Single-residue edits of a minibinder against an archaeal secondary thiamine-phosphate synthase enzyme

The target was a secondary thiamine-phosphate synthase enzyme from Archaea, possibly a single domain of it.

Target sequence: MKDSITIVTGKKTEFVNITHKINEIIDFPEGAVLIFTRHTTTGLTVNENEKGLLSDMEKFLINSVPEGNYLHNKIDNNASSHLRSLLLECSLVLPVKNSKLDIGTWQSVFLAELDGPRTRSVVVRKF

Starting binder sequence: SSLADILAYQALMSEMRRAVLQLLAEAKSSPNGEEIKAEAFSIMAEMMEMRRRFLRAQGYEVDSQ

Modelled complex:
């Protein structure tokens, strides 16, 4: 099995549904996968793929960590993106059944881009 | 192994994240909300340092972007 997927993001902040890309590389009938991001201005979450909810999630992150005088901004001017990433998962372990993610009908796996646009690599490994 | 290290790191970060989210929610309804928020941000600063150390220990350069 390939052990990563490539995601091209187009906005400063966006949630990208990566469920299909994960399912494309799963090559075993049953088990689990580890999904992991090494990018410190991204996050992972499982939630409903509904446009209003995704907008609400973005507002939640922005309101929880507003722009401000953070020390990291002296280096890269993206401290809020790093802090917001801490409110999301850096890894997920999800079940596999019938060679697909065994998640609920209304669940999707999202990569949250918090400092885009960028090209991101997400690790996907058999667990 | 790398996988075991990732899972241990995730578990620790999840506990700290839960604490941060509880503090941020409490801060919205508390008369001393700025002090509570400052505590949440202090934990987040610790989480950032722990993440930096973890990624370097895994052999990855911490991405500035």
């Amino acid at each position: 099995m390939k052990d990563s997927i490539t995601i091209v993001t187009g906005k400063k902040t966006e949630f990208v549904n990566i469920t299909h890309k994960i399912n494309e590389i799963i090559d075993f009938p049953e088990g689990a996968v580890l999904i992991f991001t090494r990018h410190t201005t991204t996050g992972l979450t499982v939630n409903e793929n509904e446009k209003g909810l995704l907008s609400d999630m973005e507002k939640f992150l922005i309101n929880s960590v507003p722009e401000g005088n953070y020390l990291h901004n002296k280096i890269d001017n993206n401290a809020s993106s790093h802090l917001r990433s801490l409110l999301l998962e850096c890894s997920l372990v999800l079940p596999v059944k019938n060679s697909k993610l065994d998640i609920g009908t209304w669940q999707s796996v999202f990569l949250a881009e918090l400092d885009g646009p960028r090209t991101r690599s997400v690790v996907v490994r058999k667990f | 192994s790398s996988l075991a290290d990732i899972l241990a790191y995730q578990a620790l970060m999840s506990e700290m994240r839960r604490a941060v989210l509880q503090l941020l929610a409490e801060a919205k309804s508390s008369p001393n909300g700025e002090e509570i928020k400052a505590e949440a941000f202090s934990i987040m600063a610790e989480m950032m340092e722990m993440r930096r150390r973890f990624l370097r220990a895994q052999g990855y350069e911490v991405d500035s972007q």

All structures and effects on binding were computed from a prediction of the interface, and none was measured.

The first mutant, I6V, shortened a residue in binder helix 1 that rested against target L34 and F36. Its predicted affinity fell sharply relative to the starting design, which remained the current lead. No reliable binding mode emerged. Valine is only one carbon smaller, so this hydrophobic patch on the target's strands may need the full reach of isoleucine.

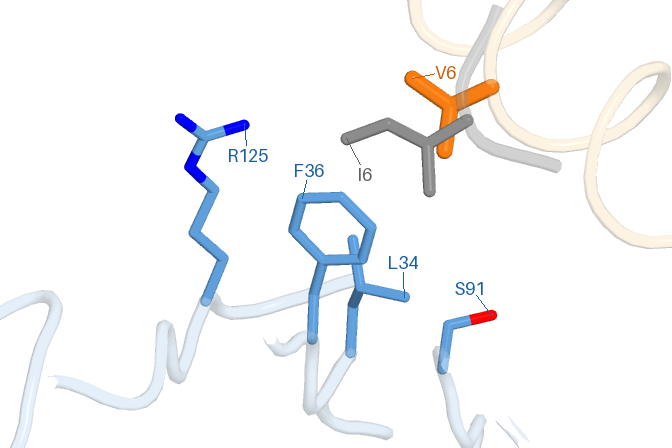
I6V laid onto the earlier pose near target L34, F36, S91 and R125, with the old side chain gray, the new one orange and target residues blue. These views use one predicted model apiece and draw its polar contacts as dashes; the text counts only contacts that most of the models share.

Y9F removed the hydroxyl from a helix 1 tyrosine that lay against target C90. Taken on its own, the edit appeared neutral for predicted binding, and it was not retained. Phenylalanine kept the C90 contact, suggesting that the ring mattered more than the hydroxyl.

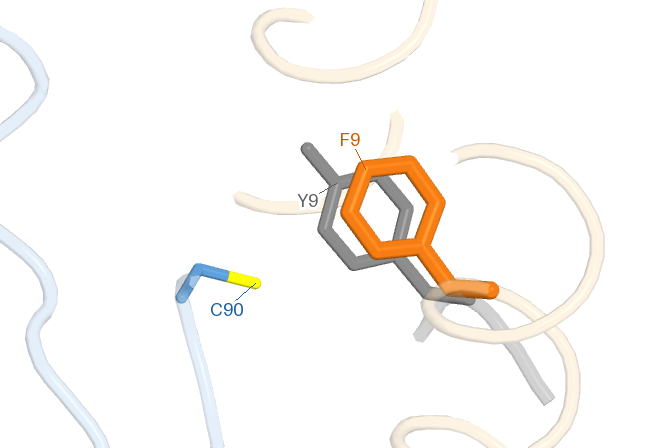
Y9F beside target C90.

R51K replaced an arginine in binder helix 2 that hydrogen-bonded to target S85 and the backbone of T40 and H82, while also packing against T40. With lysine in place, the binder was expected to bind far more weakly than the current lead. It could not be placed with confidence. Lysine preserves the charge, so the loss probably reflected the flat guanidinium group of arginine, which donates hydrogen bonds in several directions.

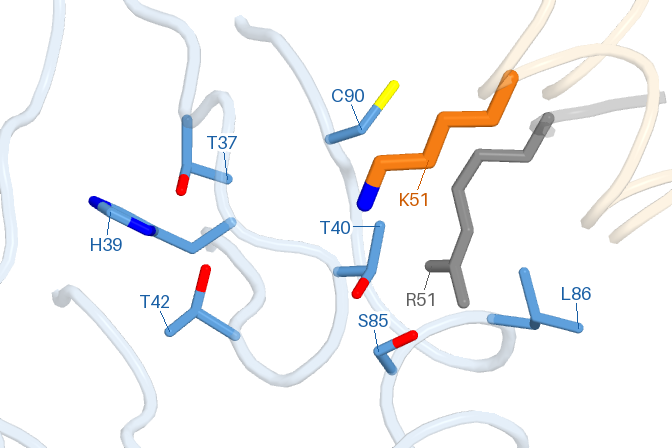
R51K among target H39, T40, S85 and L86.

R17H altered a helix 1 arginine that lay along target L86 to E89, hydrogen-bonded to the backbone of L86 and L88, and formed a salt bridge with E89. This mutant was predicted to engage the target much less tightly than the current lead. Its position on the target was uncertain. Histidine, shorter and mostly neutral, presumably could neither reach the backbone carbonyls nor pair as well with the glutamate.

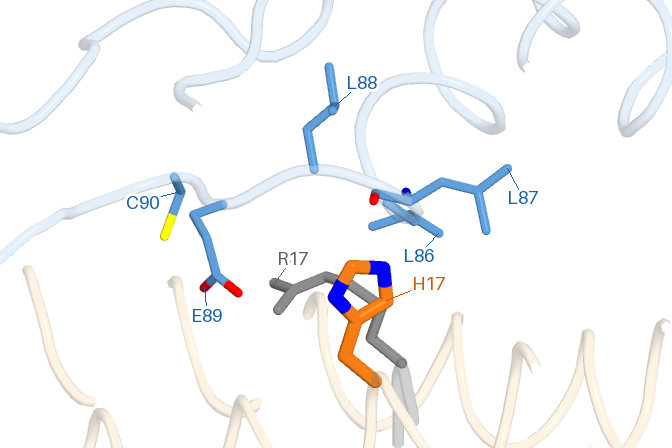
R17H beside target L86, L87, L88 and E89.

M47T changed a helix 2 methionine that touched target L86. Following this edit, binding was predicted to be far weaker, and no dependable complex was obtained. Threonine may have been too short and polar to cover the leucine, and its branched side chain also suits helices poorly.

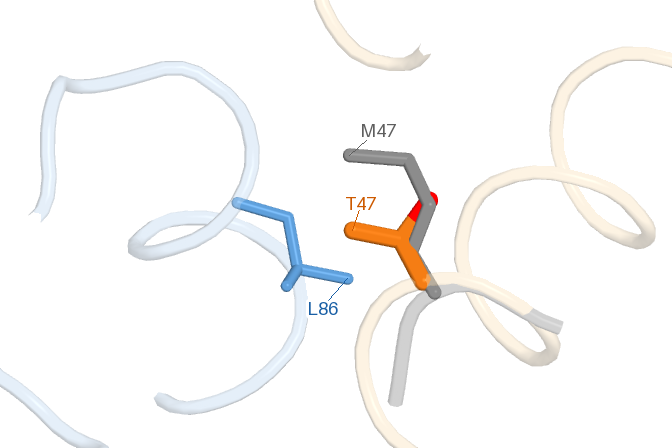
M47T laid onto the earlier pose near target L86.

F41M exchanged a helix 2 ring that nestled against target V65, Y70 and L83 for a flexible chain. The mutant's computed affinity decreased. Methionine kept only the Y70 contact, and elsewhere binder Y60 lost its hydrogen bond to target R38. The broad, rigid ring probably filled this site better.

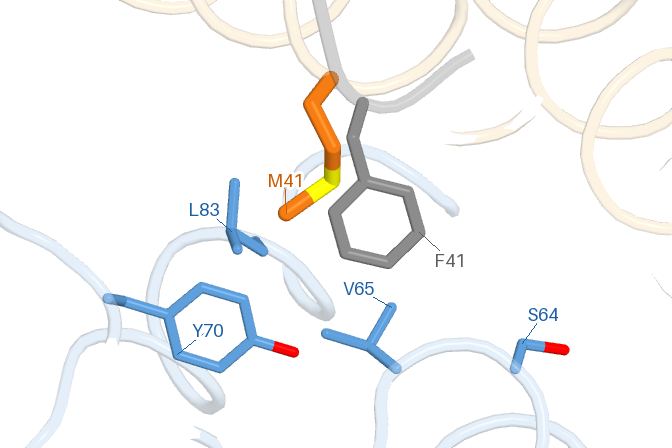
F41M near target S64, V65, Y70 and L83.

R17Y put an aromatic residue in place of the arginine that held target E89 and the neighboring backbone. By itself, the edit appeared to disfavor binding strongly in the prediction, which gave no trustworthy arrangement of the two chains. A tyrosine hydroxyl was likely a poor substitute for a charged group with several hydrogen-bond donors.

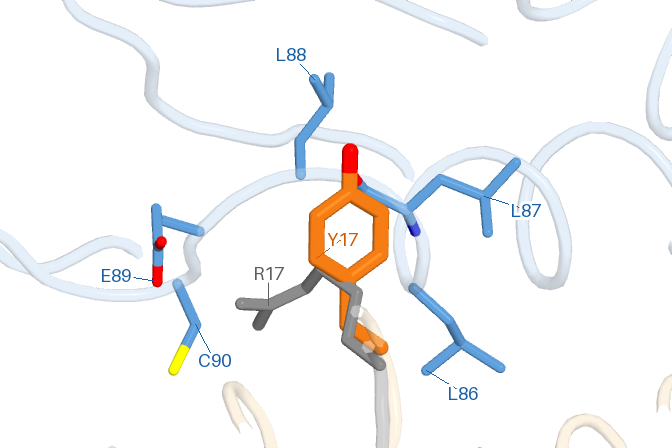
R17Y laid onto the earlier pose along target L86 to C90.

L7F enlarged a helix 1 leucine that sat against target F127. With phenylalanine there, the binder was expected to bind less well than the current lead. The new ring contacted target V93 instead of F127. Its bulk may have fitted the strand surface less comfortably, although the change of partner alone did not explain the result.

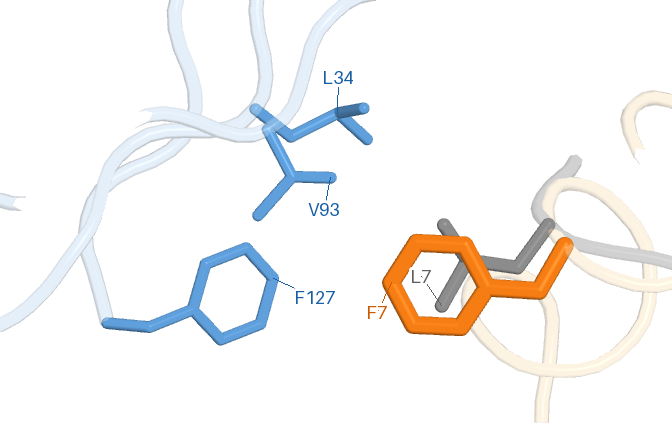
L7F near target L34, V93 and F127.

L55Q introduced an amide at a helix 2 position that only grazed target R38 and T40. The binder bearing it was predicted to engage the target about as tightly as the current lead, which stayed unchanged. Binder Q55 hydrogen-bonded to the backbone of target R38. In the binder's tail, S64 gained a backbone-to-backbone hydrogen bond with target T40, and Q65 gained hydrogen bonds to target D76 and N78. These may only have repaid the cost of stripping water from polar groups.

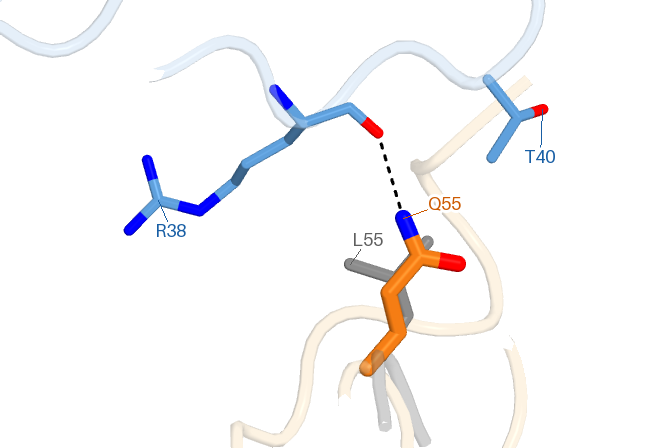
L55Q beside target R38 and T40.

R51N shortened and neutralized the arginine that linked target T40, H82 and S85. After this edit, the binder was predicted to bind much more weakly, and its placement was unresolved. Asparagine can donate hydrogen bonds but, like lysine, apparently could not reproduce arginine's combination of reach and geometry.

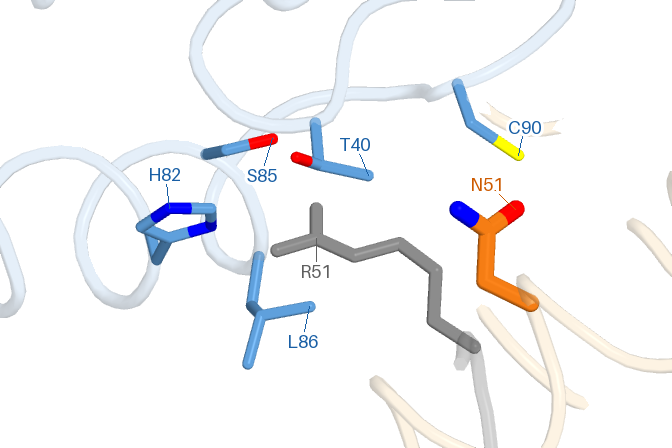
R51N among target T40, H82, S85 and L86.

F41Y added a hydroxyl to the binder ring that contacted target V65, Y70 and L83. Predicted affinity dropped steeply, leaving no credible binding mode. The hydroxyl may have crowded the site or been buried without a partner. Together with F41M, this suggested a preference for a nonpolar ring.

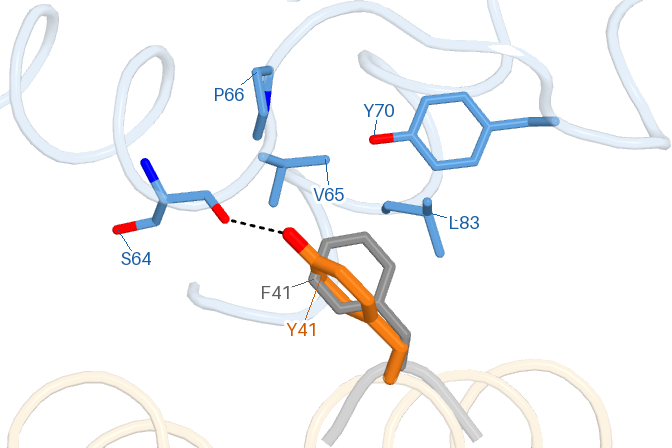
F41Y near target V65, P66, Y70 and L83.

R17M placed a long, uncharged side chain where arginine had packed along target L86 to E89 and paired with the glutamate. Considered alone, the edit appeared highly unfavorable for computed binding. The complex could not be modelled reliably. As with histidine and tyrosine, packing ability seemed insufficient without arginine's charge and hydrogen bonds.

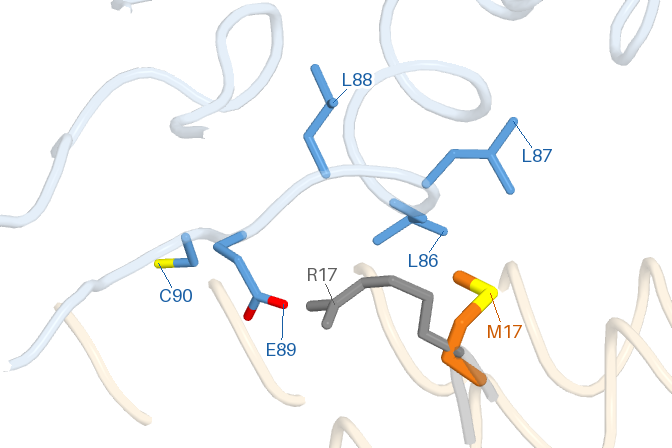
R17M along target L86 to C90.

V20K replaced a helix 1 valine that lightly brushed target L87. With this edit in place, much poorer binding was expected, and no well-defined complex was found. The slight original contact did little to explain so large a loss, but a long, charged side chain may have been unwelcome beside the target's leucines.

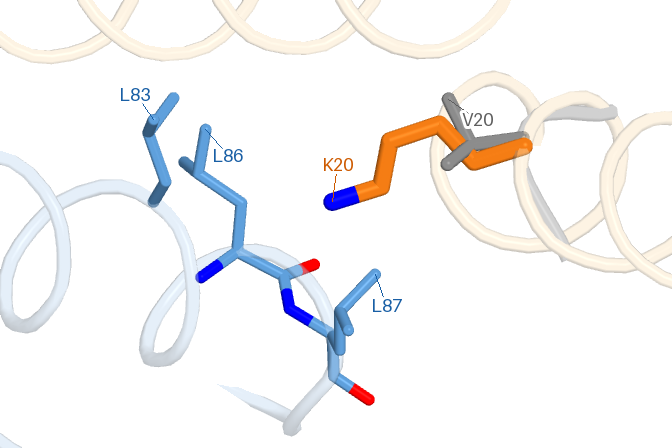
V20K laid onto the earlier pose near target L83, L86 and L87.

Y60E changed a tyrosine in the binder's C-terminal loop that lay against target R38 and hydrogen-bonded to it. The mutant was predicted to engage the target more tightly than the current lead and took its place. Glutamate still packed against R38 and now formed a salt bridge with it, while binder Q65 gained hydrogen bonds to target D76 and N78. Because those bonds had also appeared in the neutral L55Q mutant, charge pairing was the likelier source of the gain.

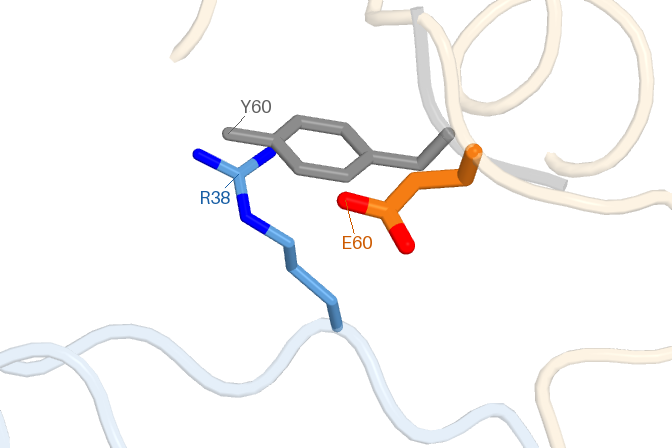
Y60E beside target R38.

R51L was made in the Y60E background, where the arginine packed against target T40 and hydrogen-bonded to its backbone and to target S85. Following the edit, predicted binding was far weaker, with no convincing placement of the binder. Leucine has no side-chain donors, which again pointed to a need for arginine's hydrogen bonding.

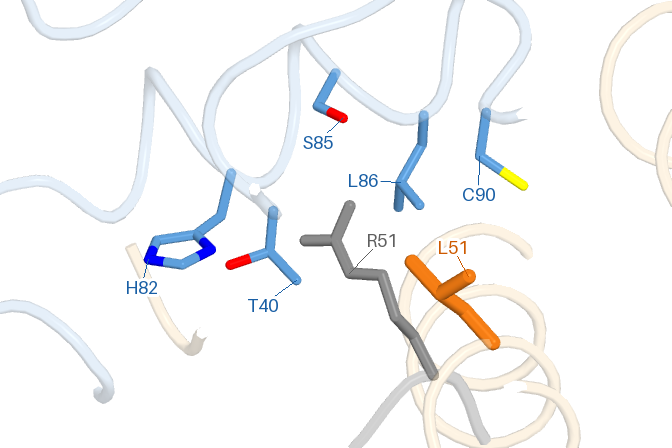
R51L among target T40, H82, S85 and L86.

Q65F replaced the binder's terminal glutamine, which hydrogen-bonded to target D76 and N78, leaned on H82, and bonded through its backbone to T40, T41 and R120. The mutant's modelled affinity decreased relative to the current lead. Phenylalanine made no persistent contact with the target, suggesting that the amide had helped hold the end of the chain in this polar site.

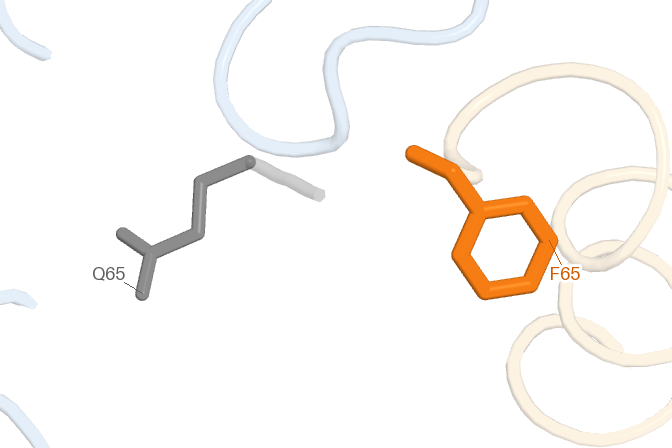
Q65F with the old binder laid onto the new pose and no target residue close enough to be drawn.

L21F enlarged a helix 1 leucine that contacted target F60. On its own, the edit appeared to disfavor predicted binding. The ring retained F60 and also reached target L87, so the contacts did not account for the decline.

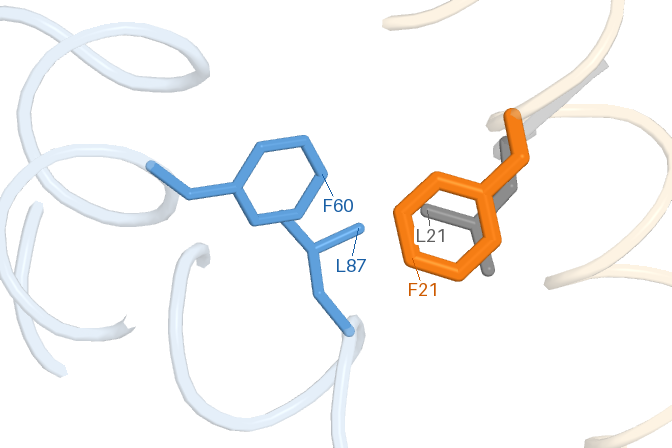
L21F beside target F60 and L87.

L55I moved the branch point of a helix 2 leucine that, in the current lead, rested against target R38. With isoleucine in place, the binder was expected to bind better, and this mutant became the current lead. Binder I55 touched both F36 and R38 of the target. Elsewhere, binder L3 gained contact with target V93, binder I6 with target F127, and binder R17 hydrogen-bonded to the backbone of target L87. Binder L7, R17 and F41 lost their packing against target F127, E89 and V65, respectively. Better coverage of F36 may have helped, as may a small resettling of the whole interface.

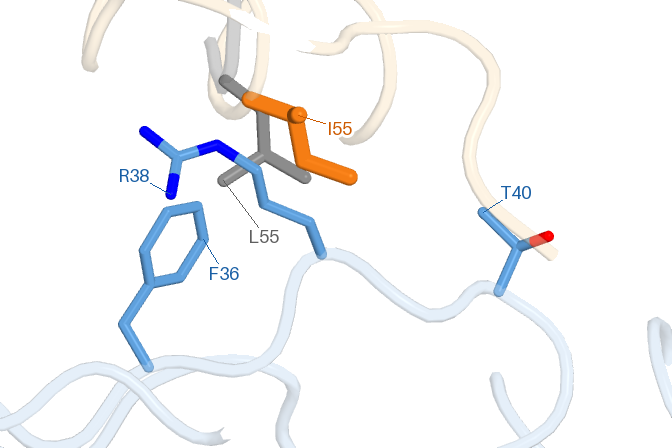
L55I near target F36, R38 and T40, with the old binder laid onto the new pose.

The best design overall was Y60E/L55I, which had a confidently modelled interface and was predicted to bind far better than the starting design.

Final binder sequence: SSLADILAYQALMSEMRRAVLQLLAEAKSSPNGEEIKAEAFSIMAEMMEMRRRFIRAQGEEVDSQ

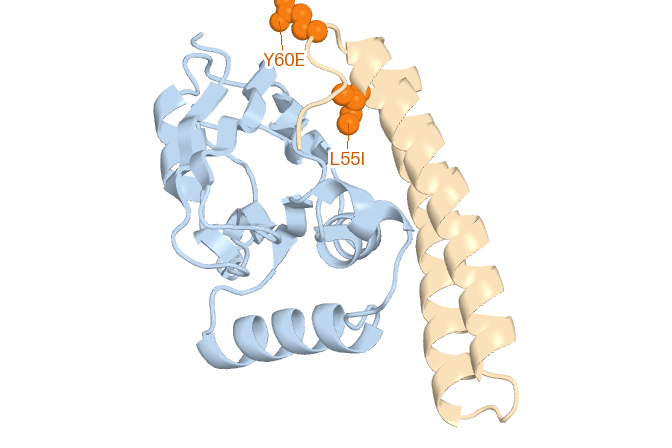
The final complex, with the target pale blue, the binder pale orange and the Y60E/L55I side chains as orange spheres.

The predictions favored a binder with two arginines set among closely fitted hydrophobic residues. In the final complex, binder R17 held target E89 and the backbone of L86 to L88, while binder R51 hydrogen-bonded to target S85 and lay against T40 and C90. Every replacement tried at either position was strongly disfavored, even lysine at 51. Around them, the preferred binder residues were isoleucine at 6 and leucine at 7 against the target's strands, and leucine at 21, phenylalanine at 41 and methionine at 47 against target F60, Y70 and L86, respectively. Either tyrosine or phenylalanine served at position 9.

Near target F36 and R38, the predictions favored isoleucine at binder position 55 and glutamate at 60, although the glutamate's salt bridge was not among the contacts of the final complex. Glutamine at 65 suited target D76 and N78. The changes to avoid were shorter side chains at 6 and 47, phenylalanine at 7, 21 or 65, lysine at 20, and a flexible or hydroxylated residue at 41. Additional contacts alone did not reliably improve predicted binding.